Reading an antibody interface on a DUF5615 family PIN-like protein

The target is a DUF5615 family PIN-like protein from Halobacteria, possibly a single domain of it: MARVQFLADEHIPGPFLTAVDSLGYEVLRVKDEFSEGTADRRLLEFGRETGRVVLTCDTRFTIVDNDIVTDHGGVIYADQAFLQTNPEDAANGIDRIATTMPADEIIENEFYLSDWV

The starting binder is an antibody Fv with heavy and light variable domains: VH: QVQLQQPGAELVKPGASVKLSCKASGYTFSSDQMHWVKQRPGRGLEWIGRIEPHSGRTAYNEKFKSKATLTVDKPSSTAYMALSSLTSADSAVYYCARLVLSKEDLGLYWGQGTTLTVSS VL: QAVVTQESALTTSPGETVTLTCRSSTGAVAENYWVNWVQEKPDHLFTGLIGGVSIRAPGVPARFSGSLIGDKAALTITGGQTEDEAIYFCALSRGKTMVFGGGTKLTVL

Modelled complex:
Amino acid sequence: MARVQFLADEHIPGPFLTAVDSLGYEVLRVKDEFSEGTADRRLLEFGRETGRVVLTCDTRFTIVDNDIVTDHGGVIYADQAFLQTNPEDAANGIDRIATTMPADEIIENEFYLSDWV
Amino acid sequence: QVQLQQPGAELVKPGASVKLSCKASGYTFSSDQMHWVKQRPGRGLEWIGRIEPHSGRTAYNEKFKSKATLTVDKPSSTAYMALSSLTSADSAVYYCARLVLSKEDLGLYWGQGTTLTVSS
Amino acid sequence: QAVVTQESALTTSPGETVTLTCRSSTGAVAENYWVNWVQEKPDHLFTGLIGGVSIRAPGVPARFSGSLIGDKAALTITGGQTEDEAIYFCALSRGKTMVFGGGTKLTVL
């Protein structure tokens, strides 16, 4: 079975992404794949199209023009300071979401990493 | 320690609407889901829908899409289910049930149910 | 819409092992399902036992275990107790919707 894949927004710290990668997850970084200024809606659509869960520190990421965008591949909200100070614990939280939740329950759903650490 | 408090009974007339409440205590809303379930004697349990309290996102059983509306008031930690155009078929016990989604708990925690009677 | 089927009734004895099953009309219950097992005792007392196929809720005795057996979800009670006499429901989730089975009345003699 294919492992869950991720799309990390530009504020996600490198050491945390290294820890996630070391657990066997593919992570694409927004800054490597998209032009600066790419709209959040486009990133959510890309996540749906490619089966990637968005990792972000912005808890309003799915709110566009006062609507909640639901057609996405899943979103995980993290606290940037926690990612910087506890990258391995945070990566274990990512792994726990990915291994506990069926893919159908990740798609179009939103998670707070703090509940899984 | 999770507790869901529901009113024990509601009596309403046919054609009216009702808003059933489910107050969560001992816990703050997070990644969990609030589910609503209908129970009638001899008809088992019917899932009505769910709401994610943090975002307000909902999913409904198609059978109930035109009957039920789920909302949340975050400051009071209270979930609501509004039922419209009530008929005698809506007489039932209605439960809220919270699905916890966390590292340490994937439990489904139930309220005691509200008995709704729709009668002239 | 899916129909979820459980045994209507089962009888066991204290100390015995019993397995309750939960089948979906739309196909095999596989790892992509979310499975809940719920116990109903008299006066509408509902207790969530198992979530995510096999994960016991906090405080649920170790004699309760959830699994997939063949095409079905299963709840196994190992060394059943008289207080385990109850009605047991499974709930299957896939594609954002949840469907309850009809419930199994377990009698412990």
């Amino acid at each position: 079975m294919a492992r869950v894949q991720f799309l990390a927004d530009e504020h996600i710290p490198g050491p945390f992404l290294t820890a996630v990668d070391s657990l066997g997850y593919e992570v694409l970084r927004v800054k490597d794949e998209f032009s600066e200024g790419t709209a959040d809606r486009r990133l959510l659509e890309f996540g749906r199209e490619t089966g990637r869960v968005v990792l972000t520190c912005d808890t309003r990421f799915t709110i566009v023009d006062n609507d909640i965008v639901t057609d996405h591949g899943g979103v995980i909200y993290a606290d940037q300071a926690f990612l910087q100070t506890n990258p391995e614990d945070a990566a274990n939280g990512i792994d726990r979401i990915a291994t506990t939740m069926p893919a159908d329950e990740i798609i179009e759903n939103e998670f707070y990493l703090s509940d899984w650490v | 320690q999770v507790q869901l408090q529901q009113p024990g009974a509601e009596l309403v007339k046919p054609g009216a609407s009702v808003k059933l409440s489910c107050k969560a205590s001992g816990y703050t809303f997070s990644s969990d889901q609030m589910h609503w379930v209908k129970q009638r004697p001899g008809r088992g349990l019917e899932w009505i829908g769910r709401i994610e309290p943090h975002s307000g996102r909902t999913a409904y059983n198609e059978k109930f899409k035109s009957k039920a509306t789920l909302t949340v008031d975050k400051p009071s930690s209270t979930a609501y289910m509004a039922l419209s155009s009530l008929t005698s078929a809506d007489s039932a016990v209605y439960y809220c049930a919270r699905l916890v989604l966390s590292k340490e708990d994937l439990g489904l925690y139930w309220g005691q149910g509200t008995t709704l009677t729709v009668s002239s | 819409q899916a129909v979820v089927t459980q045994e209507s009734a089962l009888t066991t004895s204290p100390g015995e092992t019993v397995t309750l099953t939960c089948r979906s009309s739309t196909g095999a219950v596989a790892e992509n399902y979310w499975v809940n097992w719920v116990q109903e005792k008299p006066d509408h007392l509902f207790t969530g036992l198992i979530g995510g196929v096999s994960i016991r809720a906090p405080g649920v005795p170790a004699r309760f275990s959830g699994s997939l057996i063949g095409d079905k979800a299963a709840l196994t009670i190992t060394g059943g107790q008289t207080e385990d006499e109850a009605i047991y429901f499974c709930a299957l989730s896939r594609g954002k919707t949840m469907v309850f089975g009809g419930g199994t009345k377990l009698t412990v003699l």

Numbering runs sequentially along each chain. Binder residues are marked heavy or light, and unmarked residues belong to the target. The site lies mainly toward the target's C-terminus. It includes helical residues Arg96, Thr100, Asp104, Glu105, Asp115 and Trp116, a strand from Glu110 to Tyr112, and loop residues such as Ile68, Thr70, Met101 and Glu108. Acidic side chains here sit among aliphatic and aromatic ones.

Every structure and outcome below is a computer prediction of binding, not a measurement. Each round mutates the parent, meaning the best design so far, and is compared with it.

1. The first round combines heavy Leu101Ile/Leu106Val with light Lys96Arg. In CDR-H3, heavy Leu101 rests against Met101 and Trp116, and heavy Leu106 against Thr100. Light Lys96, in CDR-L3, touches Glu108 and hydrogen-bonds to the Ile107 backbone. The variant scores far below the parent and is dropped. It has no reliable predicted arrangement on the target. Isoleucine and valine branch closer to the backbone than leucine and may fit poorly, but the three mutations cannot be judged separately.

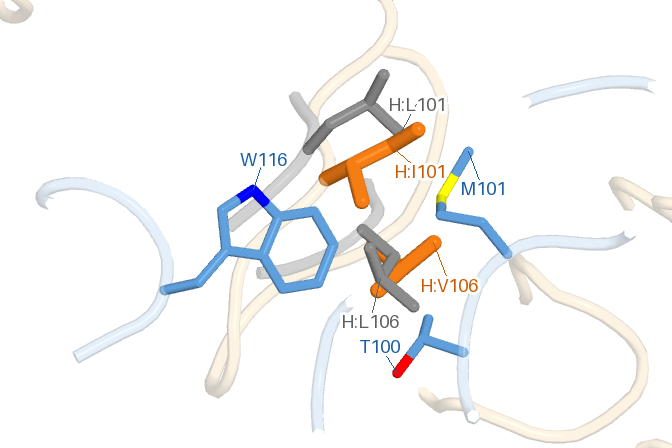
Heavy Leu101Ile/Leu106Val beside Thr100, Met101 and Trp116, with old side chains in gray, new ones in orange and target residues in blue. In every panel, a dashed line is a polar contact in that particular model; the text counts only contacts that most of the models share.

2. Heavy Lys103Tyr alters a CDR-H3 residue that lies against Arg96, Trp116 and Val117 and forms a backbone-to-backbone hydrogen bond with Asp115. Its positive charge is close to that of Arg96. This design also scores far below the parent, and its placement is uncertain. The lysine stays: its slender, flexible chain may suit the spot well enough to outweigh the repulsion.

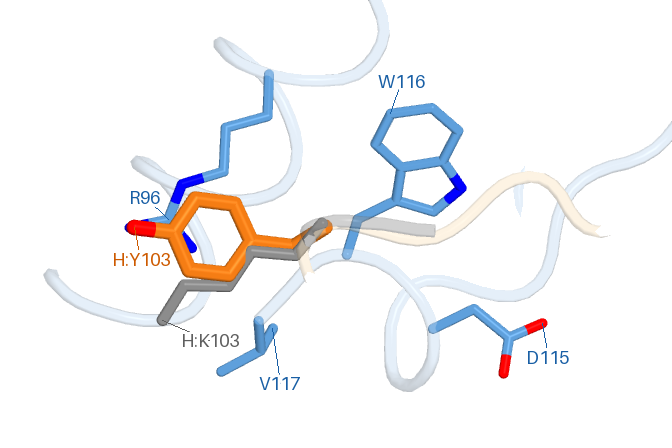
Heavy Lys103Tyr with Arg96, Asp115, Trp116 and Val117.

3. Next comes heavy Phe29Tyr/His54Phe/Lys103Pro. Heavy Phe29, in CDR-H1, has no steady target contact, heavy His54 in CDR-H2 leans on Tyr112, and heavy Lys103 sits as just described. The combination scores far below the parent and is set aside. No dependable complex emerges. Proline restricts the backbone and lacks an amide hydrogen, so it could disturb the pairing with Asp115, though the other mutations may contribute.

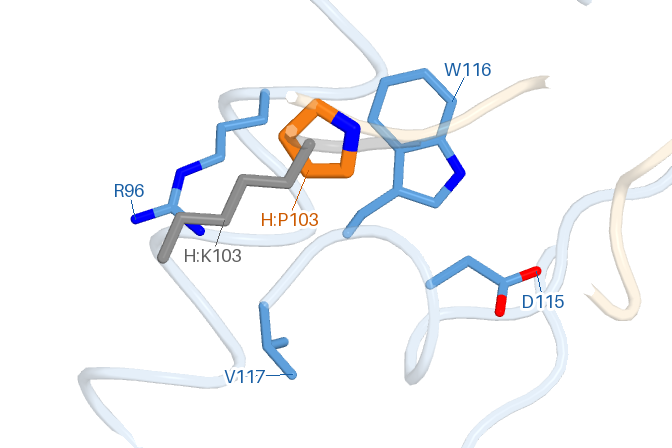
Heavy Lys103Pro near Arg96, Asp115, Trp116 and Val117.

4. Heavy Arg50Phe replaces a CDR-H2 arginine that forms a salt bridge with Glu105. Scoring far below the parent, the variant is discarded. Its position on the target is unresolved. Phenylalanine supplies neither charge nor side-chain hydrogen bonds, which probably makes it a poor partner for this acidic patch.

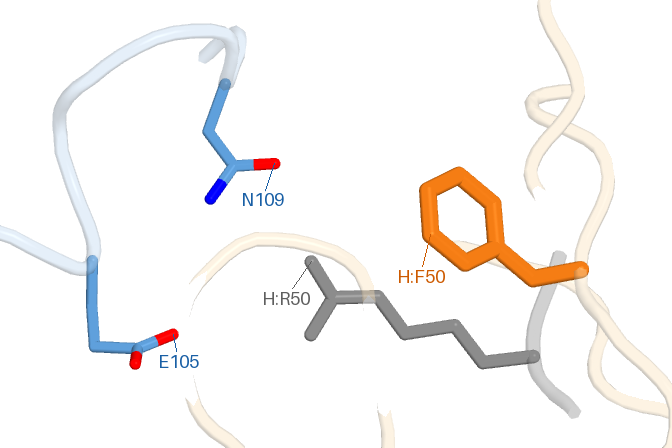
Heavy Arg50Phe with Glu105 and Asn109.

5. Heavy Glu52Leu changes a CDR-H2 residue that only brushes Asn109 and Glu110. The result scores far below the parent, which remains in place. The prediction settles on no clear binding mode, and the glutamate's faint contacts do not explain so large a loss in this background.

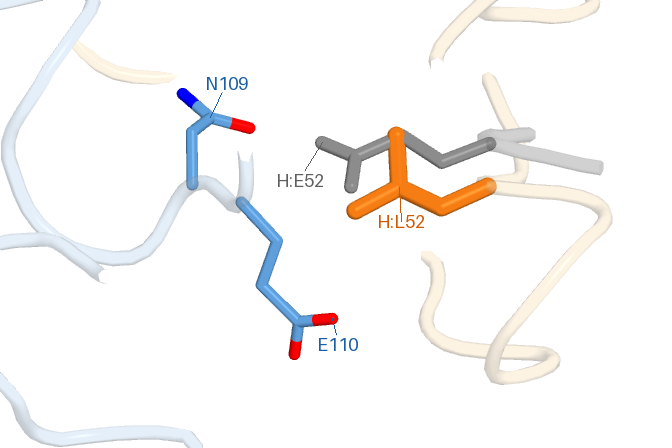
Heavy Glu52Leu beside Asn109 and Glu110.

6. Heavy Arg57Pro acts on a CDR-H2 arginine that touches Ile68, Thr70 and Glu108 and hydrogen-bonds to Asn109 and the Glu108 backbone. This variant scores above the parent and takes its place. The proline touches only Thr70, but its neighbors gain contacts. Heavy Ser55 meets Ile68 and hydrogen-bonds to Glu110, while heavy His54 bonds to the Thr59 backbone. A compact, rigid residue may let the whole loop settle better, repaying the lost arginine contacts.

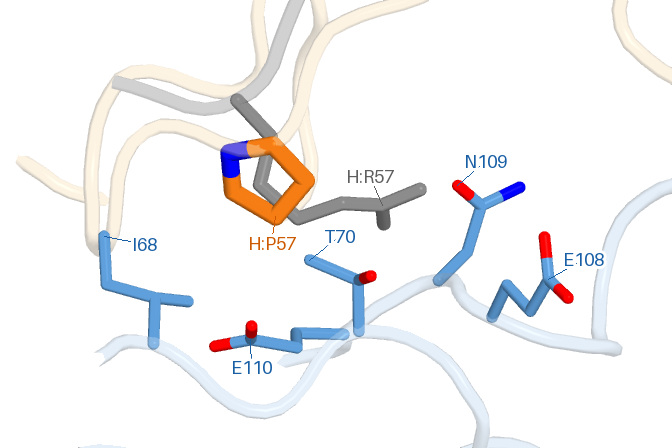
Heavy Arg57Pro with Ile68, Thr70, Glu108, Asn109 and Glu110.

7. With heavy Pro57 carried forward, heavy Ser102Leu changes a CDR-H3 serine that sits against Asp115. The design scores far below the parent and goes no further. No trustworthy placement is found. A larger side chain may simply lack room beside the aspartate.

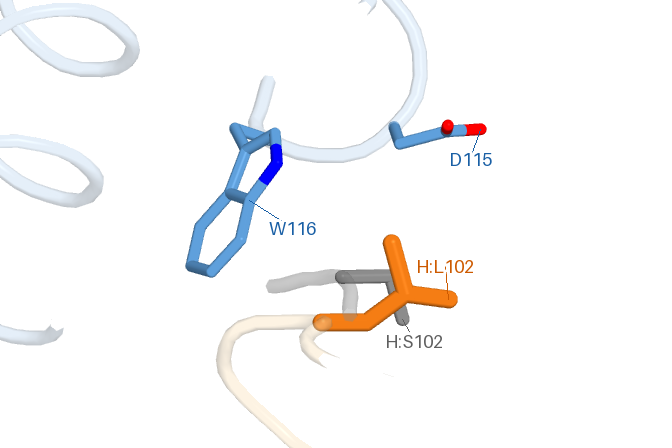
Heavy Ser102Leu superimposed on the parent complex, near Asp115 and Trp116.

8. Heavy Ser30Leu concerns a CDR-H1 serine that grazes Tyr112 and Asp115. It scores below the parent, so the serine is retained. The leucine only skims Tyr112. Some contacts appear elsewhere, including a hydrogen bond from heavy Lys103 to the Val117 backbone. However, heavy Ser31 loses its contact with Phe111, its bond to the Tyr112 backbone and its own backbone bond to Asp115. Extra bulk probably displaces this well-connected neighbor.

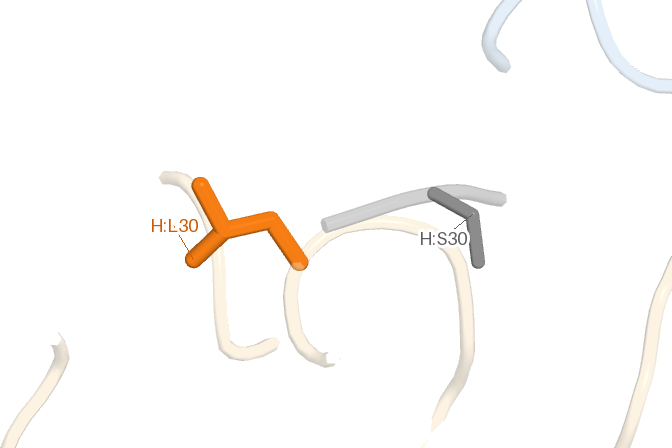
Heavy Ser30Leu, with the parent binder overlaid on the variant's pose and no target residue near enough to draw.

9. This round joins heavy Glu52Leu with light Ala30Gly/Lys96Arg. In the current parent, heavy Glu52 hydrogen-bonds to the Glu110 backbone, and light Ala30 in CDR-L1 has no steady contact. Light Lys96 still touches Glu108 and bonds to the Ile107 backbone. The trio scores far above the parent, and all three mutations are kept. Heavy Leu52 lies against Glu110, light Arg96 forms a salt bridge with Glu108, and light Gly30 stays out of steady contact. Light Trp34 gains contact with Glu105 and light Arg94 fits closer against Asp104, while heavy Pro57 shifts from Thr70 to Ile68 and heavy Ser55 leaves Ile68. Better charge pairing is a plausible reason, but no single mutation can claim the gain. Heavy Glu52Leu failed alone in round 5, so its effect apparently depends on heavy Pro57, the light mutations or both.

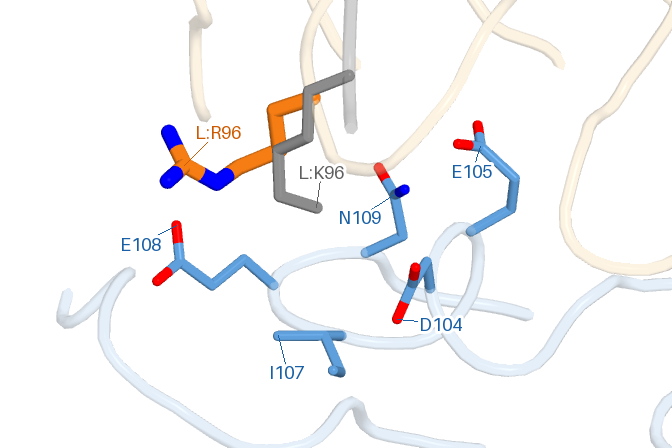
Light Lys96Arg with Asp104, Glu105, Ile107, Glu108 and Asn109.

10. Heavy Ser30Glu revisits the serine at the edge of Tyr112 and Asp115. The variant scores far below the parent and is not kept. The glutamate makes only marginal contact with Tyr112, heavy Pro57 regains Thr70, and light Trp34 loses Thr100. These shifts hardly explain the size of the drop. As with leucine, size may matter, perhaps compounded by negative charge near Asp115.

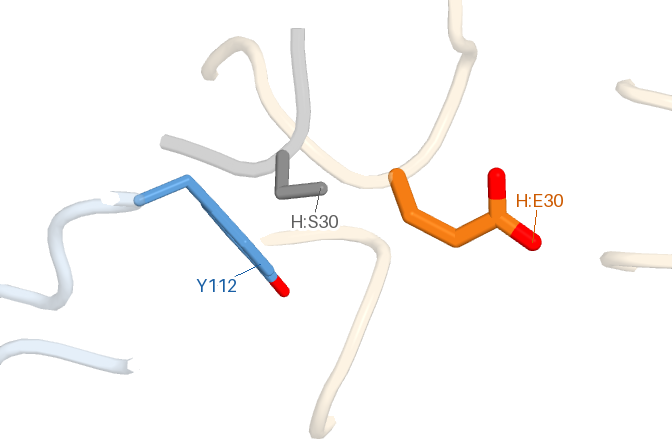
Heavy Ser30Glu near Tyr112, with the parent binder overlaid on the variant's pose.

11. Heavy Pro57Ser/Leu101Val/Ser102Gln spans two loops. Heavy Pro57 touches Ile68, heavy Leu101 touches Met101 and bonds through its backbone to Trp116, and heavy Ser102 abuts Asp115. Together the mutations score far below the parent and are abandoned. The complex cannot be placed with confidence. Early branching at heavy 101 and bulk at heavy 102 echo rounds 1 and 7, but losing the proline could also matter.

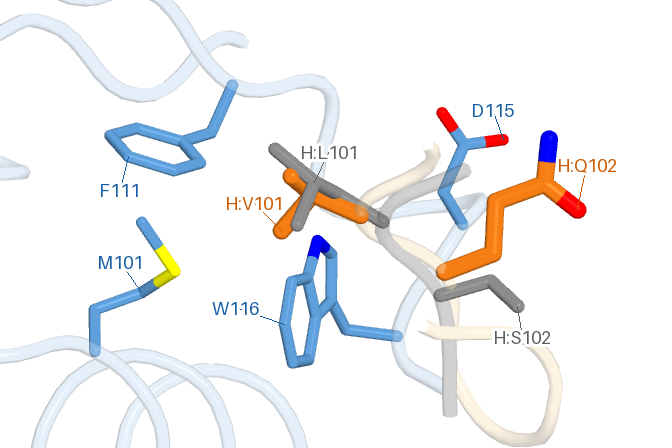
Heavy Leu101Val/Ser102Gln with Met101, Phe111, Asp115 and Trp116.

12. Heavy Leu106Ile swaps the CDR-H3 leucine resting on Thr100 for its isomer. This scores far below the parent, and leucine stays. The isoleucine contacts Trp116 instead of Thr100. Since size and hydrophobicity hardly change, side-chain shape is the likely cause, consistent with the valine variant in round 1.

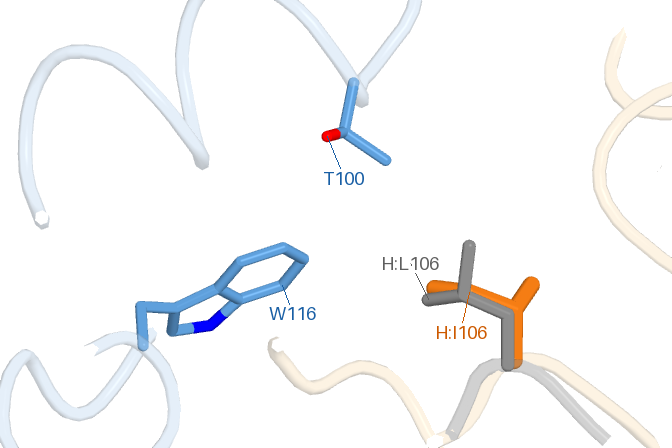
Heavy Leu106Ile with Thr100 and Trp116.

13. Heavy Phe29Tyr now appears alone, at a CDR-H1 residue that in this parent just reaches Asp115. The design scores above the parent and replaces it. The tyrosine rests against Asp115, and heavy Leu101 and heavy Leu106 both gain packing against Trp116. A more polar ring may suit the aspartate and help seat CDR-H3, although no hydrogen bond from the hydroxyl is predicted. Its presence in round 3 shows how little a failed combination says about each member.

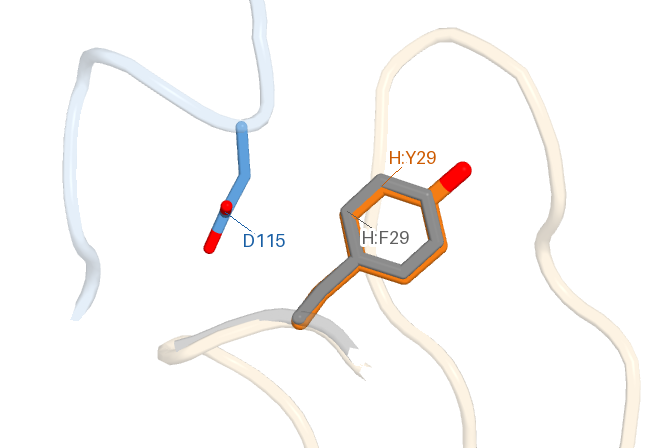
Heavy Phe29Tyr beside Asp115.

14. Heavy Gln33Thr/Leu52Arg/His54Trp changes CDR-H1 and CDR-H2. Heavy Gln33 brushes Asn109, heavy Leu52 lies on Glu110, and heavy His54 on Tyr112. The variant scores far below the parent and is dropped. Heavy Thr33 has no steady contact, and heavy Arg52 touches Glu110 and bonds to its backbone without forming a salt bridge. Heavy Trp54 only grazes Tyr112, and heavy Ser30 loses a backbone bond to Asp115. The larger residues may unsettle the fit along the strand, though their individual effects are unknown.

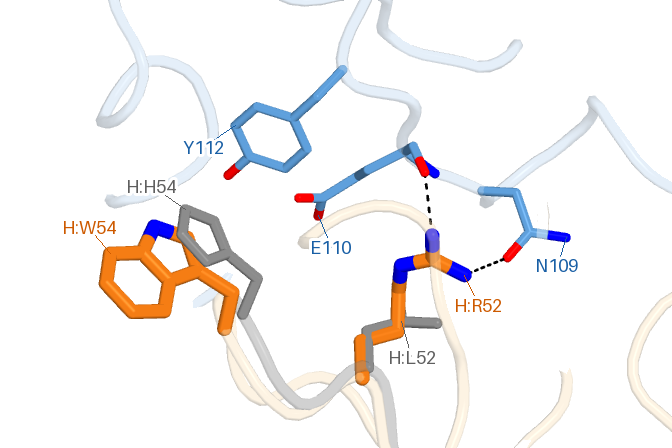
Heavy Leu52Arg/His54Trp with Asn109, Glu110 and Tyr112.

The best design comes from round 13 and carries heavy Phe29Tyr/Glu52Leu/Arg57Pro and light Ala30Gly/Lys96Arg. It scores far above the start, with a confidently predicted interface.

Its sequence is: VH: QVQLQQPGAELVKPGASVKLSCKASGYTYSSDQMHWVKQRPGRGLEWIGRILPHSGPTAYNEKFKSKATLTVDKPSSTAYMALSSLTSADSAVYYCARLVLSKEDLGLYWGQGTTLTVSS VL: QAVVTQESALTTSPGETVTLTCRSSTGAVGENYWVNWVQEKPDHLFTGLIGGVSIRAPGVPARFSGSLIGDKAALTITGGQTEDEAIYFCALSRGRTMVFGGGTKLTVL

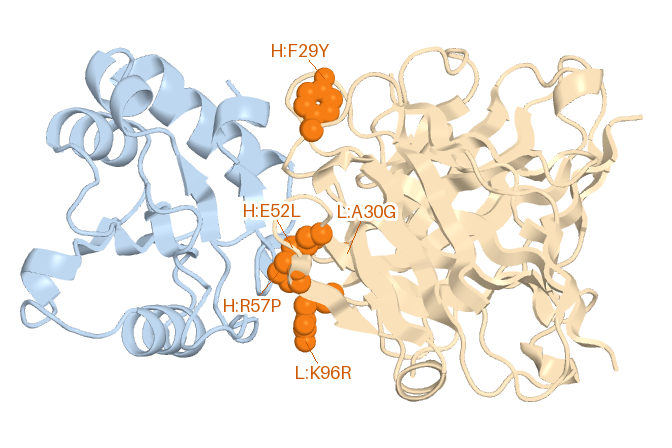
The whole final complex, with the target in pale blue, the binder in pale orange and side chains that differ from the start as orange spheres.

Against this target, the predictions favor a close fit around Asp115, with tyrosine at heavy 29, small serines at heavy 30 and 102, and heavy Ser31 hydrogen-bonding to Asp115 and the Tyr112 backbone. The patch formed by Thr100, Met101 and Trp116 takes leucines at heavy 101 and 106, with light Trp34 alongside and flexible heavy Lys103 reaching toward Val117.

The acidic stretch favors arginines. Light Arg94 pairs with Asp104 and light Arg96 with Glu108, while heavy Arg50 ends up hydrogen-bonded to Asn109 and the Glu108 backbone. In CDR-H2, the favored arrangement has proline at heavy 57, heavy His54 on Tyr112, and heavy Ser55 and Leu52 at Glu110, the leucine succeeding only alongside other mutations.

The predictions argue against larger side chains at heavy 30 or 102, a ring at heavy 50 or 103, and isoleucine at heavy 106. Early-branching residues at heavy 101 and larger rings at heavy 54 are also suspect, though they were tried only in combinations.